Engineer: The target is the intracellular proteinase inhibitor BsuPI domain-containing protein from Geomicrobium.

Target sequence: MLALKVNAVNEKKGVTVWVSVQNESEEVAELLFNTSQRISIAVYDDNQKRVYRSESEWMYLQVVEHVMLQANEEVVFQEKMPSSYFEEGHTYKGSVRLAVHTINDEKTLQQPQTFTFTRQELS

Starting nanobody, numbered sequentially along the chain: EVQLVESGGGVVQPGGSLRLSCVASRIDVSGRQIAWYRQTPGNQRDWLATIAFEGLASYADSVKGRFTVSRDNAKNTVYLQMNSLRPEDTALYYCRDVLRSYWGQGTLVTVSS

In silico complex, binder last:
């Protein structure tokens, strides 16, 4: 089982989302990705309007890649969301999923991990 | 092609210390996630520690507090500092770019009285 932990951090030029992925199983997890995308983020304002989506901001290489996680291994992914998507002082709700195609050769339903942040530009 | 070469293994007494090196070629270790693993005969490789971008480190419970992973970007090297070594730490040790799934030859650590 893969466990996701999400942390959003305000930075001068935007908000960086850190996603820690841990293989909590006793077996090696082989993650197959059909593109260079690793995580997919969507962010919504307080009117539930989507204001950010990874696939709208970034372009991805169309290559197949594997990531092998040993038992209990953690890997970290990040995505930097530009400041222009967010208003100072506003609170946003986000969701993150792995952009994985299969885990150990099986297609799996990816449940998004939710998070919140308030945009505050650093001095 | 990426090559990571492990070195620094050897024989030490229980309670001793050893520092392993993982030297990269053709890539910079900065901006990469480099992890350490170990393996004994007949078993899967065990994950020990990872150093991610910006120096974020994580550790397996079995080595937390005894092992420290660090990075020297100027030498293009990742280190595993192993303290308070025990006989059960005897293994072949590997480093790897977590996202590239290649294994090197490893470096042997023997903890024996």
């Amino acid at each position: 089982m893969l466990a996701l932990k999400v942390n959003a951090v305000n930075e001068k030029k935007g908000v960086t989302v850190w996603v820690s992925v841990q293989n909590e199983s006793e077996e090696v997890a082989e993650l197959l990705f059909n593109t260079s995308q690793r995580i997919s983020i969507a962010v919504y304002d307080d009117n539930q309007k989507r204001v950010y989506r990874s696939e709208s901001e970034w372009m991805y290489l169309q290559v197949v890649e594997h990531v092998m996680l040993q038992a209990n291994e953690e890997v970290v992914f990040q995505e930097k969301m530009p400041s222009s998507y967010f208003e100072e002082g506003h609170t946003y709700k986000g969701s993150v999923r792995l952009a994985v195609h299969t885990i150990n050769d099986e297609k799996t339903l990816q449940q998004p991990q939710t998070f919140t942040f308030t945009r505050q530009e650093l001095s | 092609e990426v090559q990571l070469v492990e070195s620094g293994g050897g024989v030490v007494q229980p309670g001793g210390s050893l520092r392993l090196s993982c030297v990269a070629s053709r890539i910079d270790v900065s901006g990469r996630q480099i992890a350490w693993y170990r393996q004994t005969p007949g078993n899967q490789r065990d994950w020990l520690a990872t150093i991610a971008f910006e120096g974020l480190a994580s550790y397996a419970d079995s080595v937390k507090g005894r092992f420290t992973v660090s990075r020297d970007n100027a030498k293009n090297t990742v280190y595993l500092q192993m303290n308070s070594l025990r006989p059960e730490d005897t293994a072949l040790y590997y480093c790897r770019d977590v996202l590239r799934s290649y294994w090197g030859q490893g470096t042997l650590v023997t903890v024996s009285s």

Analyst: Every structure and binding outcome here comes from computation, with nothing measured.

Engineer: What is the expected binding outcome of E54Y, in the binder's CDR2?

Analyst: Probably unchanged binding. The glutamate sits near a like charge, target E11. Tyrosine removes that pairing and rests against target W18, while binder F53 gains contact with target V76. These changes look helpful but bring no clear advantage, so the starting sequence remains the working design.

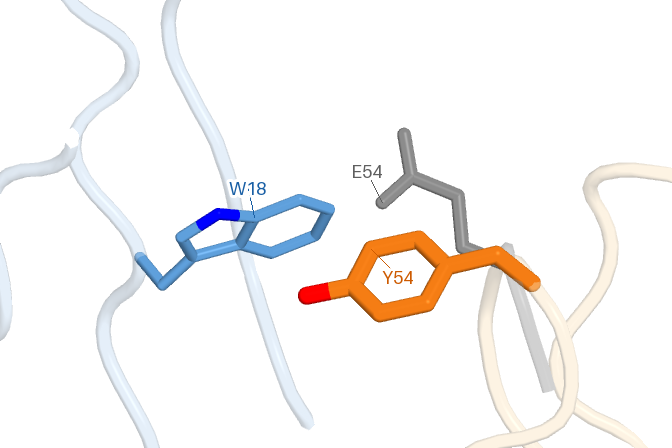
E54Y beside target W18, with the old side chain in gray, the new one in orange and target residues in blue. Throughout, dashed lines are the polar contacts of just the one model drawn; a bond that most other predictions lack is treated as absent in the text.

Engineer: Does V98A, in CDR3, retain, exceed or fall short of the working design's binding?

Analyst: It is predicted to exceed it. Valine lies against target V75, whereas alanine only grazes that area. The neighbouring binder L99 trades its contact with target V67 for one with V75, so the smaller residue may give the leucine room to settle. V98A enters the working design.

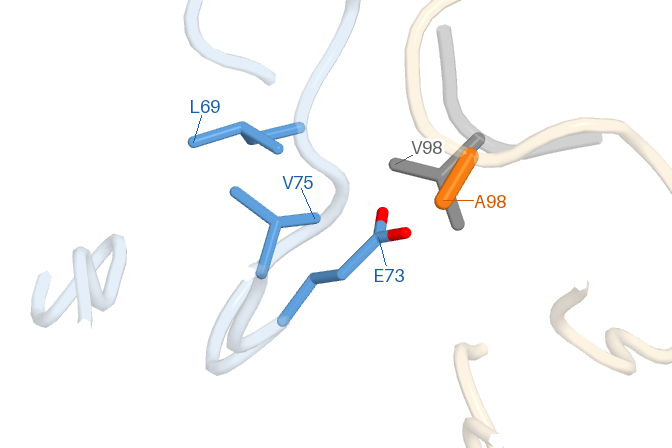
V98A with target L69, E73 and V75.

Engineer: What happens to affinity with A52F/F53Y/E54G/A98V?

Analyst: Predicted affinity holds steady. In CDR2, F52 reaches target E74 and V76, which alanine does not, Y53 keeps target W18 while exchanging Q78 for V76, and G54 has no lasting contact. The restored valine takes target V75 back from binder L99. Gains in CDR2 may offset the reversal at 98, but the effects cannot be separated. The mutant is set aside.

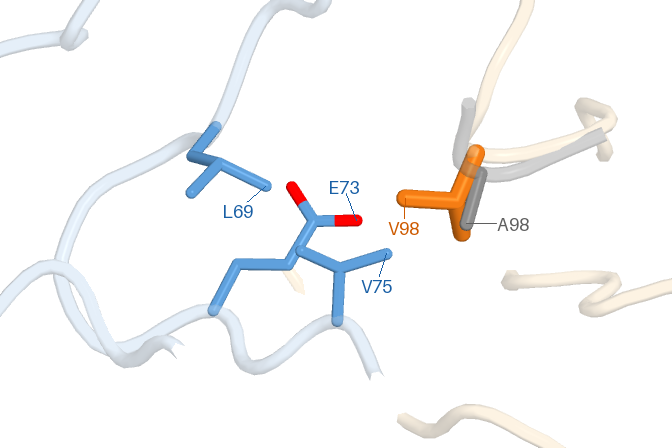
The A98V substitution with target L69, E73 and V75.

Engineer: My claim is that S58N, in CDR2, makes a better binder. Agree or disagree?

Analyst: Disagree; it is predicted to be about equal. Serine and asparagine both just brush target E74, so the larger polar group finds no new partner. Serine stays.

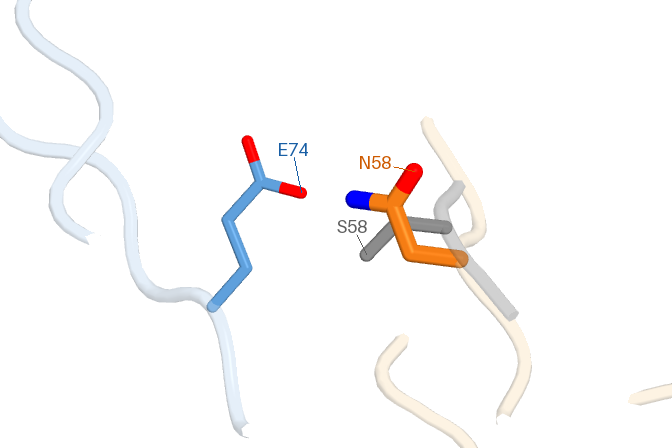
S58N next to target E74.

Engineer: Is R96Y, in CDR3, a favourable change for binding?

Analyst: No, it is predicted to be strongly unfavourable. Arginine forms a salt bridge with target E73 and a hydrogen bond to the backbone of target M68. With tyrosine, the binder cannot be placed reliably, so its new contacts are unknown. A bulky, uncharged ring probably suits this spot beside an acid poorly. Arginine stays.

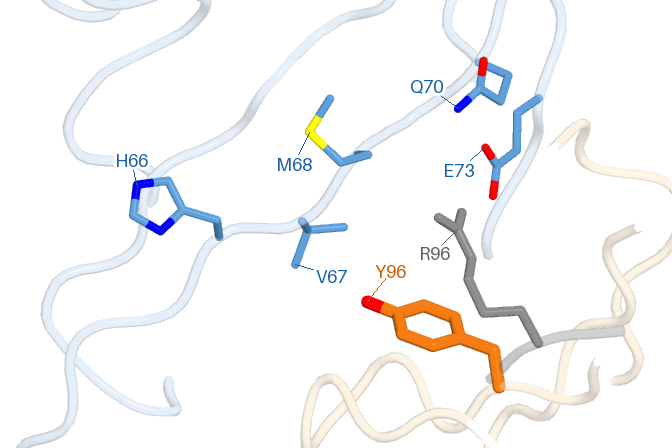
R96Y with target H66, V67, M68, Q70 and E73.

Engineer: What outcome is expected for L99Q, further along CDR3?

Analyst: Probably diminished binding. Leucine covers target V75 and F77. Glutamine keeps F77 and makes a hydrogen bond to target R38, but lets go of V75. The polar bond apparently does not repay the lost hydrophobic packing, and the working design keeps leucine.

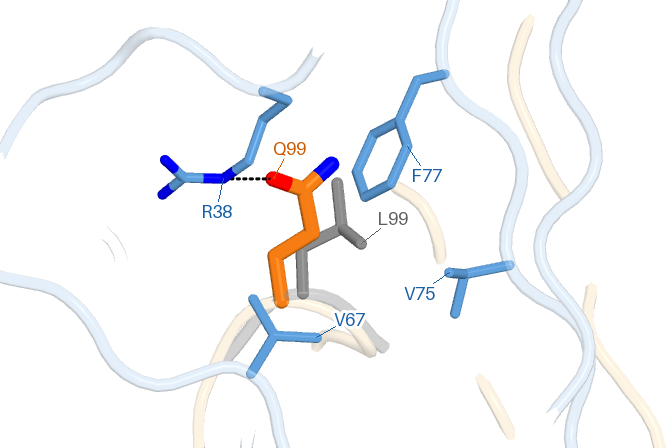
L99Q among target R38, V67, V75 and F77.

Engineer: Does R96P match the working design, beat it or fall short?

Analyst: It falls far short in the prediction, and no dependable binding arrangement emerges. Proline cannot reproduce arginine's links to target E73 and M68. It also restricts the backbone and removes its NH, which could disturb the base of CDR3. The substitution is dropped.

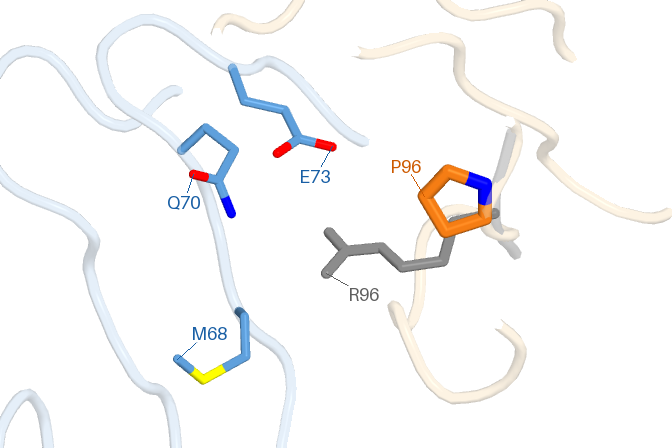
R96P laid onto the earlier design's pose, with target M68, Q70 and E73.

Engineer: How does affinity respond to F53P, in CDR2?

Analyst: Modelled affinity falls. Phenylalanine leans on target W18 and Q78, while proline holds no consistent contact. Losing a large hydrophobic surface beside the tryptophan is the likely cost, though the loop's shape may also change. Phenylalanine stays.

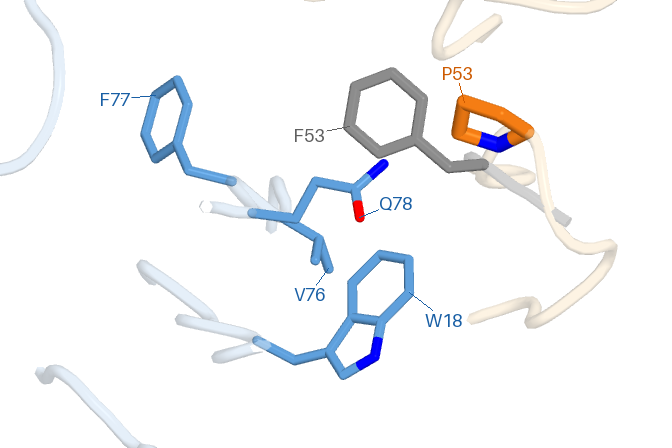
F53P with target W18, V76, F77 and Q78.

Engineer: Suppose I claim that Q33F/R96Y/L99Y/S101L binds better. Do you agree?

Analyst: No; it is predicted to bind far worse, with no trustworthy placement on the target. In CDR1, the original Q33 packs against target V75 and V76 and hydrogen-bonds to the V76 backbone, a bond phenylalanine's side chain cannot make. R96Y is already very damaging alone, so this says little about the other substitutions, including those replacing the leucine on target V75 and F77 and the lightly engaged S101. None is kept.

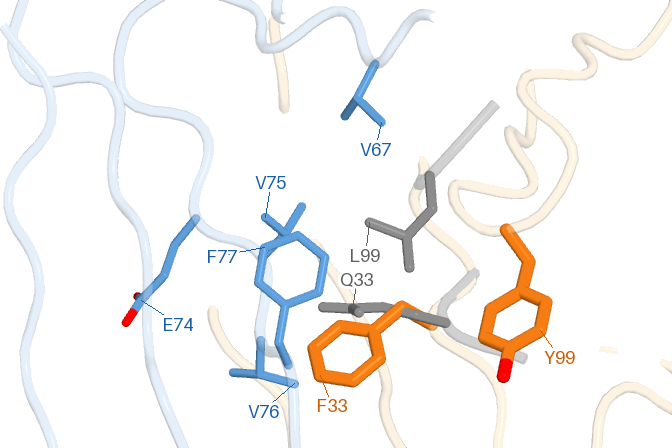
L99Y and Q33F laid onto the earlier design's pose, with target V67, E74, V75, V76 and F77.

Engineer: Would A52H, in CDR2, be favourable?

Analyst: Yes, favourable according to the prediction. Alanine makes no steady contact, whereas the histidine ring lies on target V75 and V76. Binder S58 also gains a hydrogen bond to target E74, and binder L99 and S101 pick up target V67 and M68, respectively. Filling this gap seems to seat the binder more closely. A52H joins V98A in the working design.

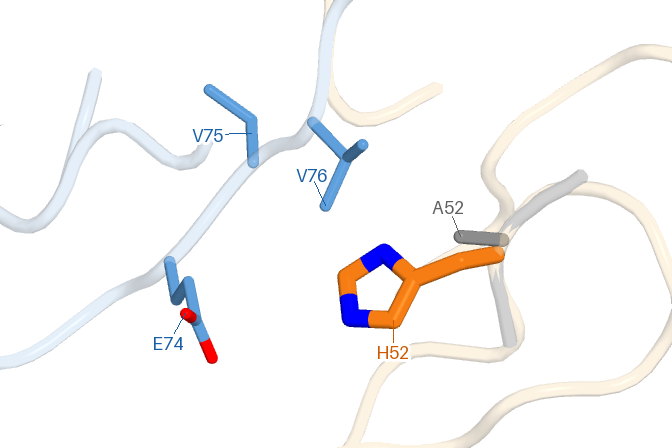
A52H with target E74, V75 and V76.

Engineer: What should I expect from T50S, at the start of CDR2?

Analyst: Probably unchanged binding. Either side chain only skims target E74, so threonine's methyl appears to matter little. Binder S58 adds packing against E74, while binder S101 loses target M68. Threonine stays.

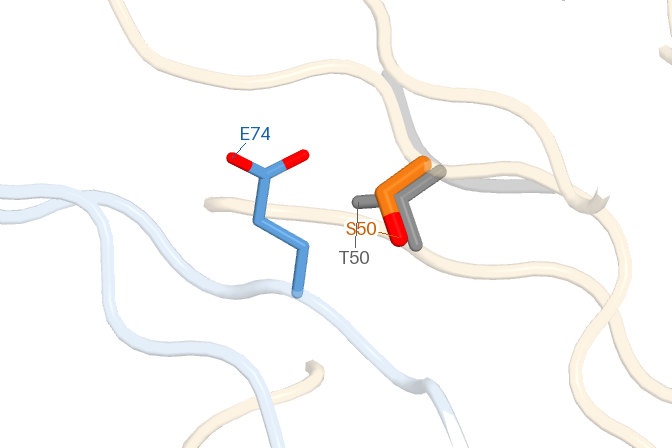
T50S near target E74.

Engineer: Where does S101Q, in CDR3, stand against the working design?

Analyst: It is expected to retain the same binding. Serine touches target M68, and the longer glutamine reaches target H66 as well. The added contact brings no clear benefit, and the working design is unchanged.

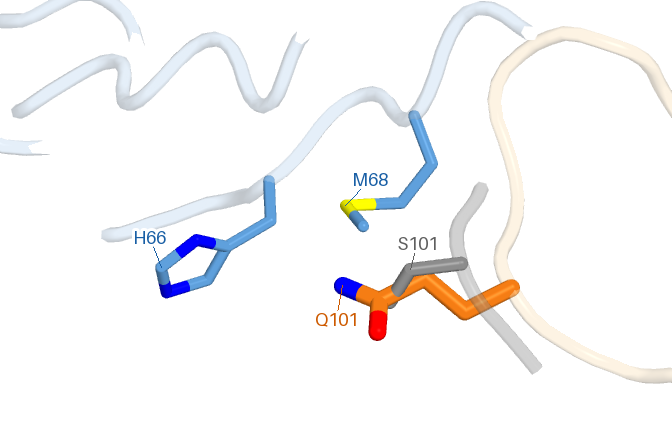
S101Q with target H66 and M68.

Engineer: What does Q33E/A35P/F53A/S101W do to affinity?

Analyst: Predicted affinity falls sharply, and the binder's position becomes uncertain. Glutamate removes the amide NH2 that can bond to the target V76 backbone, and alanine removes the ring on target W18. Proline may strain the binder's strand near target E73, while tryptophan adds bulk near target M68. Any of these could contribute, and none is carried forward.

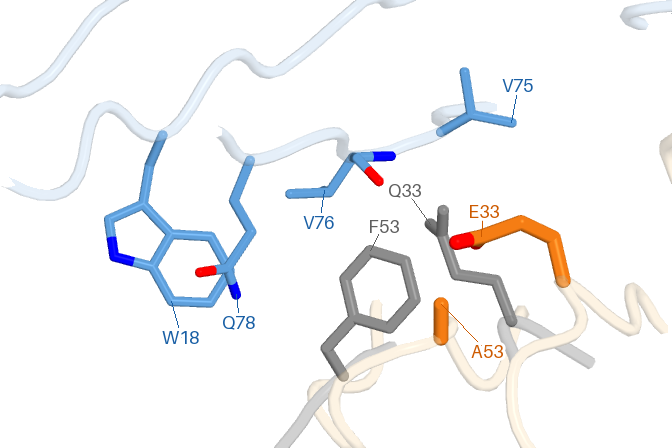
Q33E and F53A with target W18, V75, V76 and Q78.

Engineer: Agree or disagree: F53T/S58A/L99R/R100Y is a better binder.

Analyst: Disagree; its modelled binding is much worse. T53 loses target W18, and A58 touches target E74 without serine's hydrogen bond. R99 gives up leucine's packing on target V67, V75 and F77, and Y100 loses arginine's salt bridge to target E65. Binder H52 now reaches W18 and binder W47 reaches E74, but that evidently does not compensate. No single loss can take the blame, and the mutant is discarded.

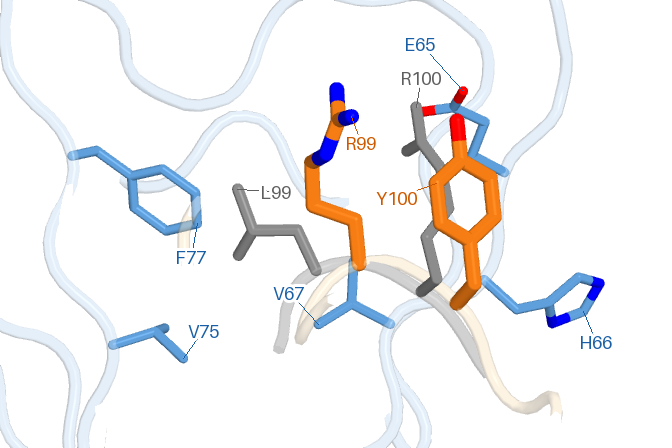
L99R and R100Y with target E65, H66, V67, V75 and F77.

Engineer: Is H52Y/F53I/E54P/S101K favourable for binding?

Analyst: It is predicted to be neutral. Y52 preserves the packing on target V75 and V76 and adds hydrogen bonding to target E74, including its backbone. I53 still meets target W18, suggesting that an aliphatic group can serve there. P54 loses glutamate's contact with W18, K101 touches target H66 in place of M68, and binder L99 leaves target V67. Gains and losses may cancel, and the working design stands.

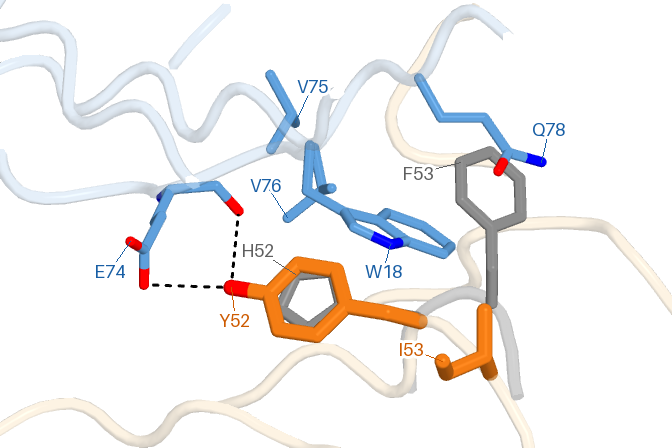
H52Y and F53I with target W18, E74, V75, V76 and Q78.

Engineer: What is the likely result of E54V?

Analyst: Probably unchanged binding. In this design glutamate already rests on target W18, and valine does likewise, while binder L99 loses target V67. Position 54 seems fairly indifferent to charge. Valine is not adopted.

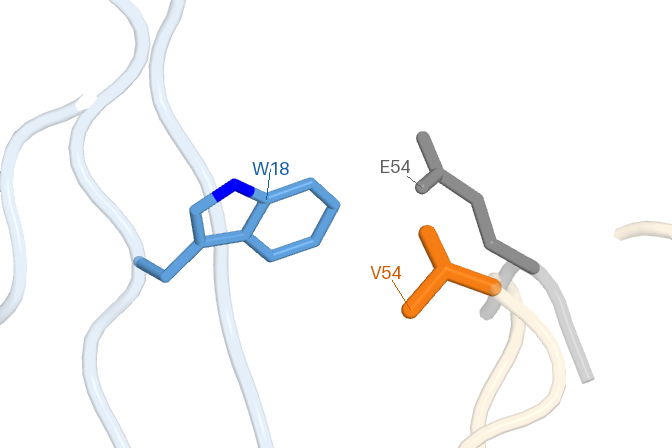
E54V beside target W18.

Engineer: Does E54Y/R96K/R100K/S101N retain, exceed or fall short of the working design's binding?

Analyst: It exceeds it in the prediction. Y54 stays on target W18, and K100 preserves the salt bridge to target E65. Yet K96 has none of arginine's steady links to target E73 and M68, and N101 only grazes target H66 and M68. The contacts do not explain the gain, and E54Y alone is neutral in the starting design. Arginine's bonds at 96 are dispensable here, so lysine may succeed over tyrosine and proline through its charge or flexibility. All four substitutions enter the working design.

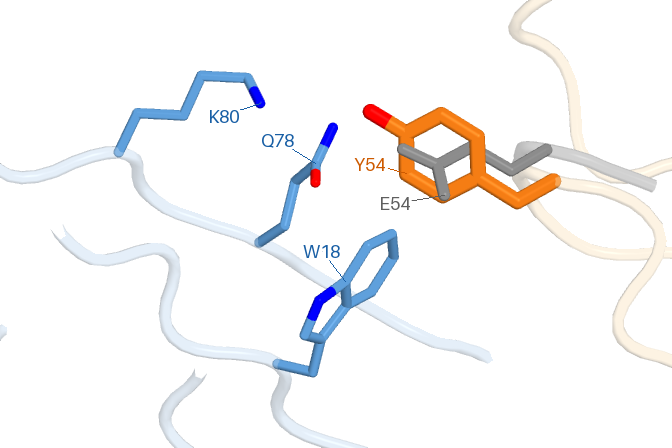
The E54Y substitution with target W18, Q78 and K80.

Engineer: What happens to affinity when A35G is introduced in CDR1?

Analyst: Computed affinity holds steady. Alanine hardly reaches target E73, and glycine makes no regular contact, so the methyl seems to contribute little. Alanine stays.

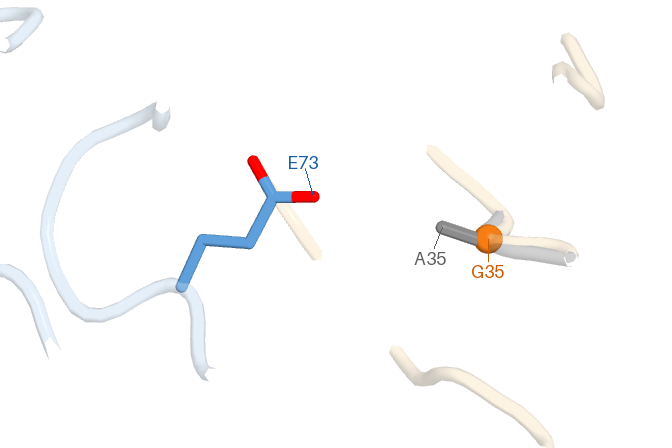
A35G near target E73.

Engineer: I claim that Q33M, also in CDR1, improves binding. Agree or disagree?

Analyst: Disagree; it is predicted to bind far worse. Methionine spreads over target V75, V76 and F77, but cannot make glutamine's hydrogen bond to the V76 backbone. Binder F53 also loses its contact with V76. The bond probably anchors the binder to this strand in a way that broader hydrophobic contact cannot replace, which also fits the poor results of the mutants containing Q33F and Q33E. Glutamine stays.

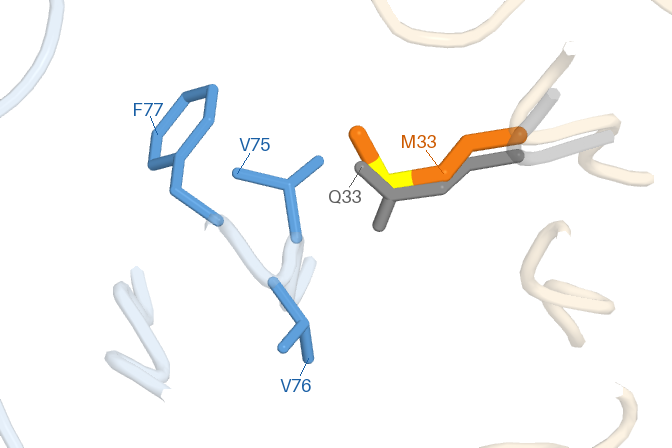
Q33M with target V75, V76 and F77.

Engineer: Which design is best overall?

Analyst: The one carrying A52H/E54Y/R96K/V98A/R100K/S101N. Its predicted binding is far better than that of the starting nanobody, and its interface is modelled with confidence.

Its sequence is: EVQLVESGGGVVQPGGSLRLSCVASRIDVSGRQIAWYRQTPGNQRDWLATIHFYGLASYADSVKGRFTVSRDNAKNTVYLQMNSLRPEDTALYYCKDALKNYWGQGTLVTVSS

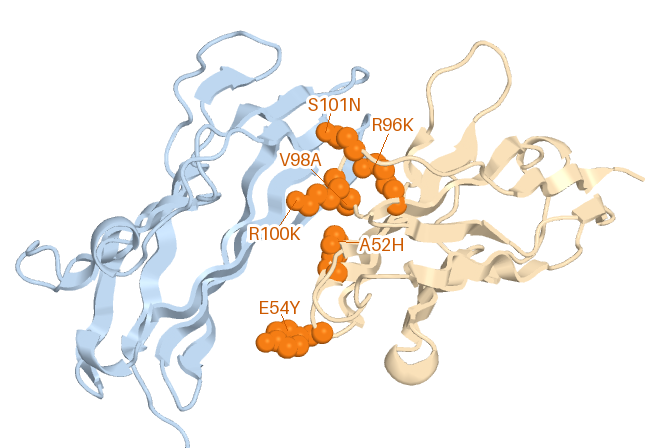
The whole final complex, with the target in pale blue, the binder in pale orange and the side chains that differ from the start as orange spheres.

Engineer: What does this target want from a binder?

Analyst: The predictions favour a binder that lies along the target strand from N72 to F77, combining hydrophobic packing with well-placed polar groups. They favour glutamine at binder 33 for the V76 backbone, and leucine at 99 for V75 and F77, with a small alanine beside it at 98. A ring at 52, with histidine the best supported, covers V75 and V76, while a sizeable hydrophobic residue at 53 meets target W18.

Around that core, binder framework residues Y37 and W47 pack against target E73, with Y37 also hydrogen-bonding to it. Binder S58 hydrogen-bonds to target E74, and a positive residue at 100 pairs with target E65. None of these is isolated as essential. Position 96 does well with arginine or, in combination, lysine. Position 54 tolerates varied side chains, as do modest changes at 35, 50, 58 and 101.

The predictions argue against tyrosine or proline at 96, proline at 53, a polar replacement for L99, and trading the backbone hydrogen bond at 33 for more hydrophobic contact.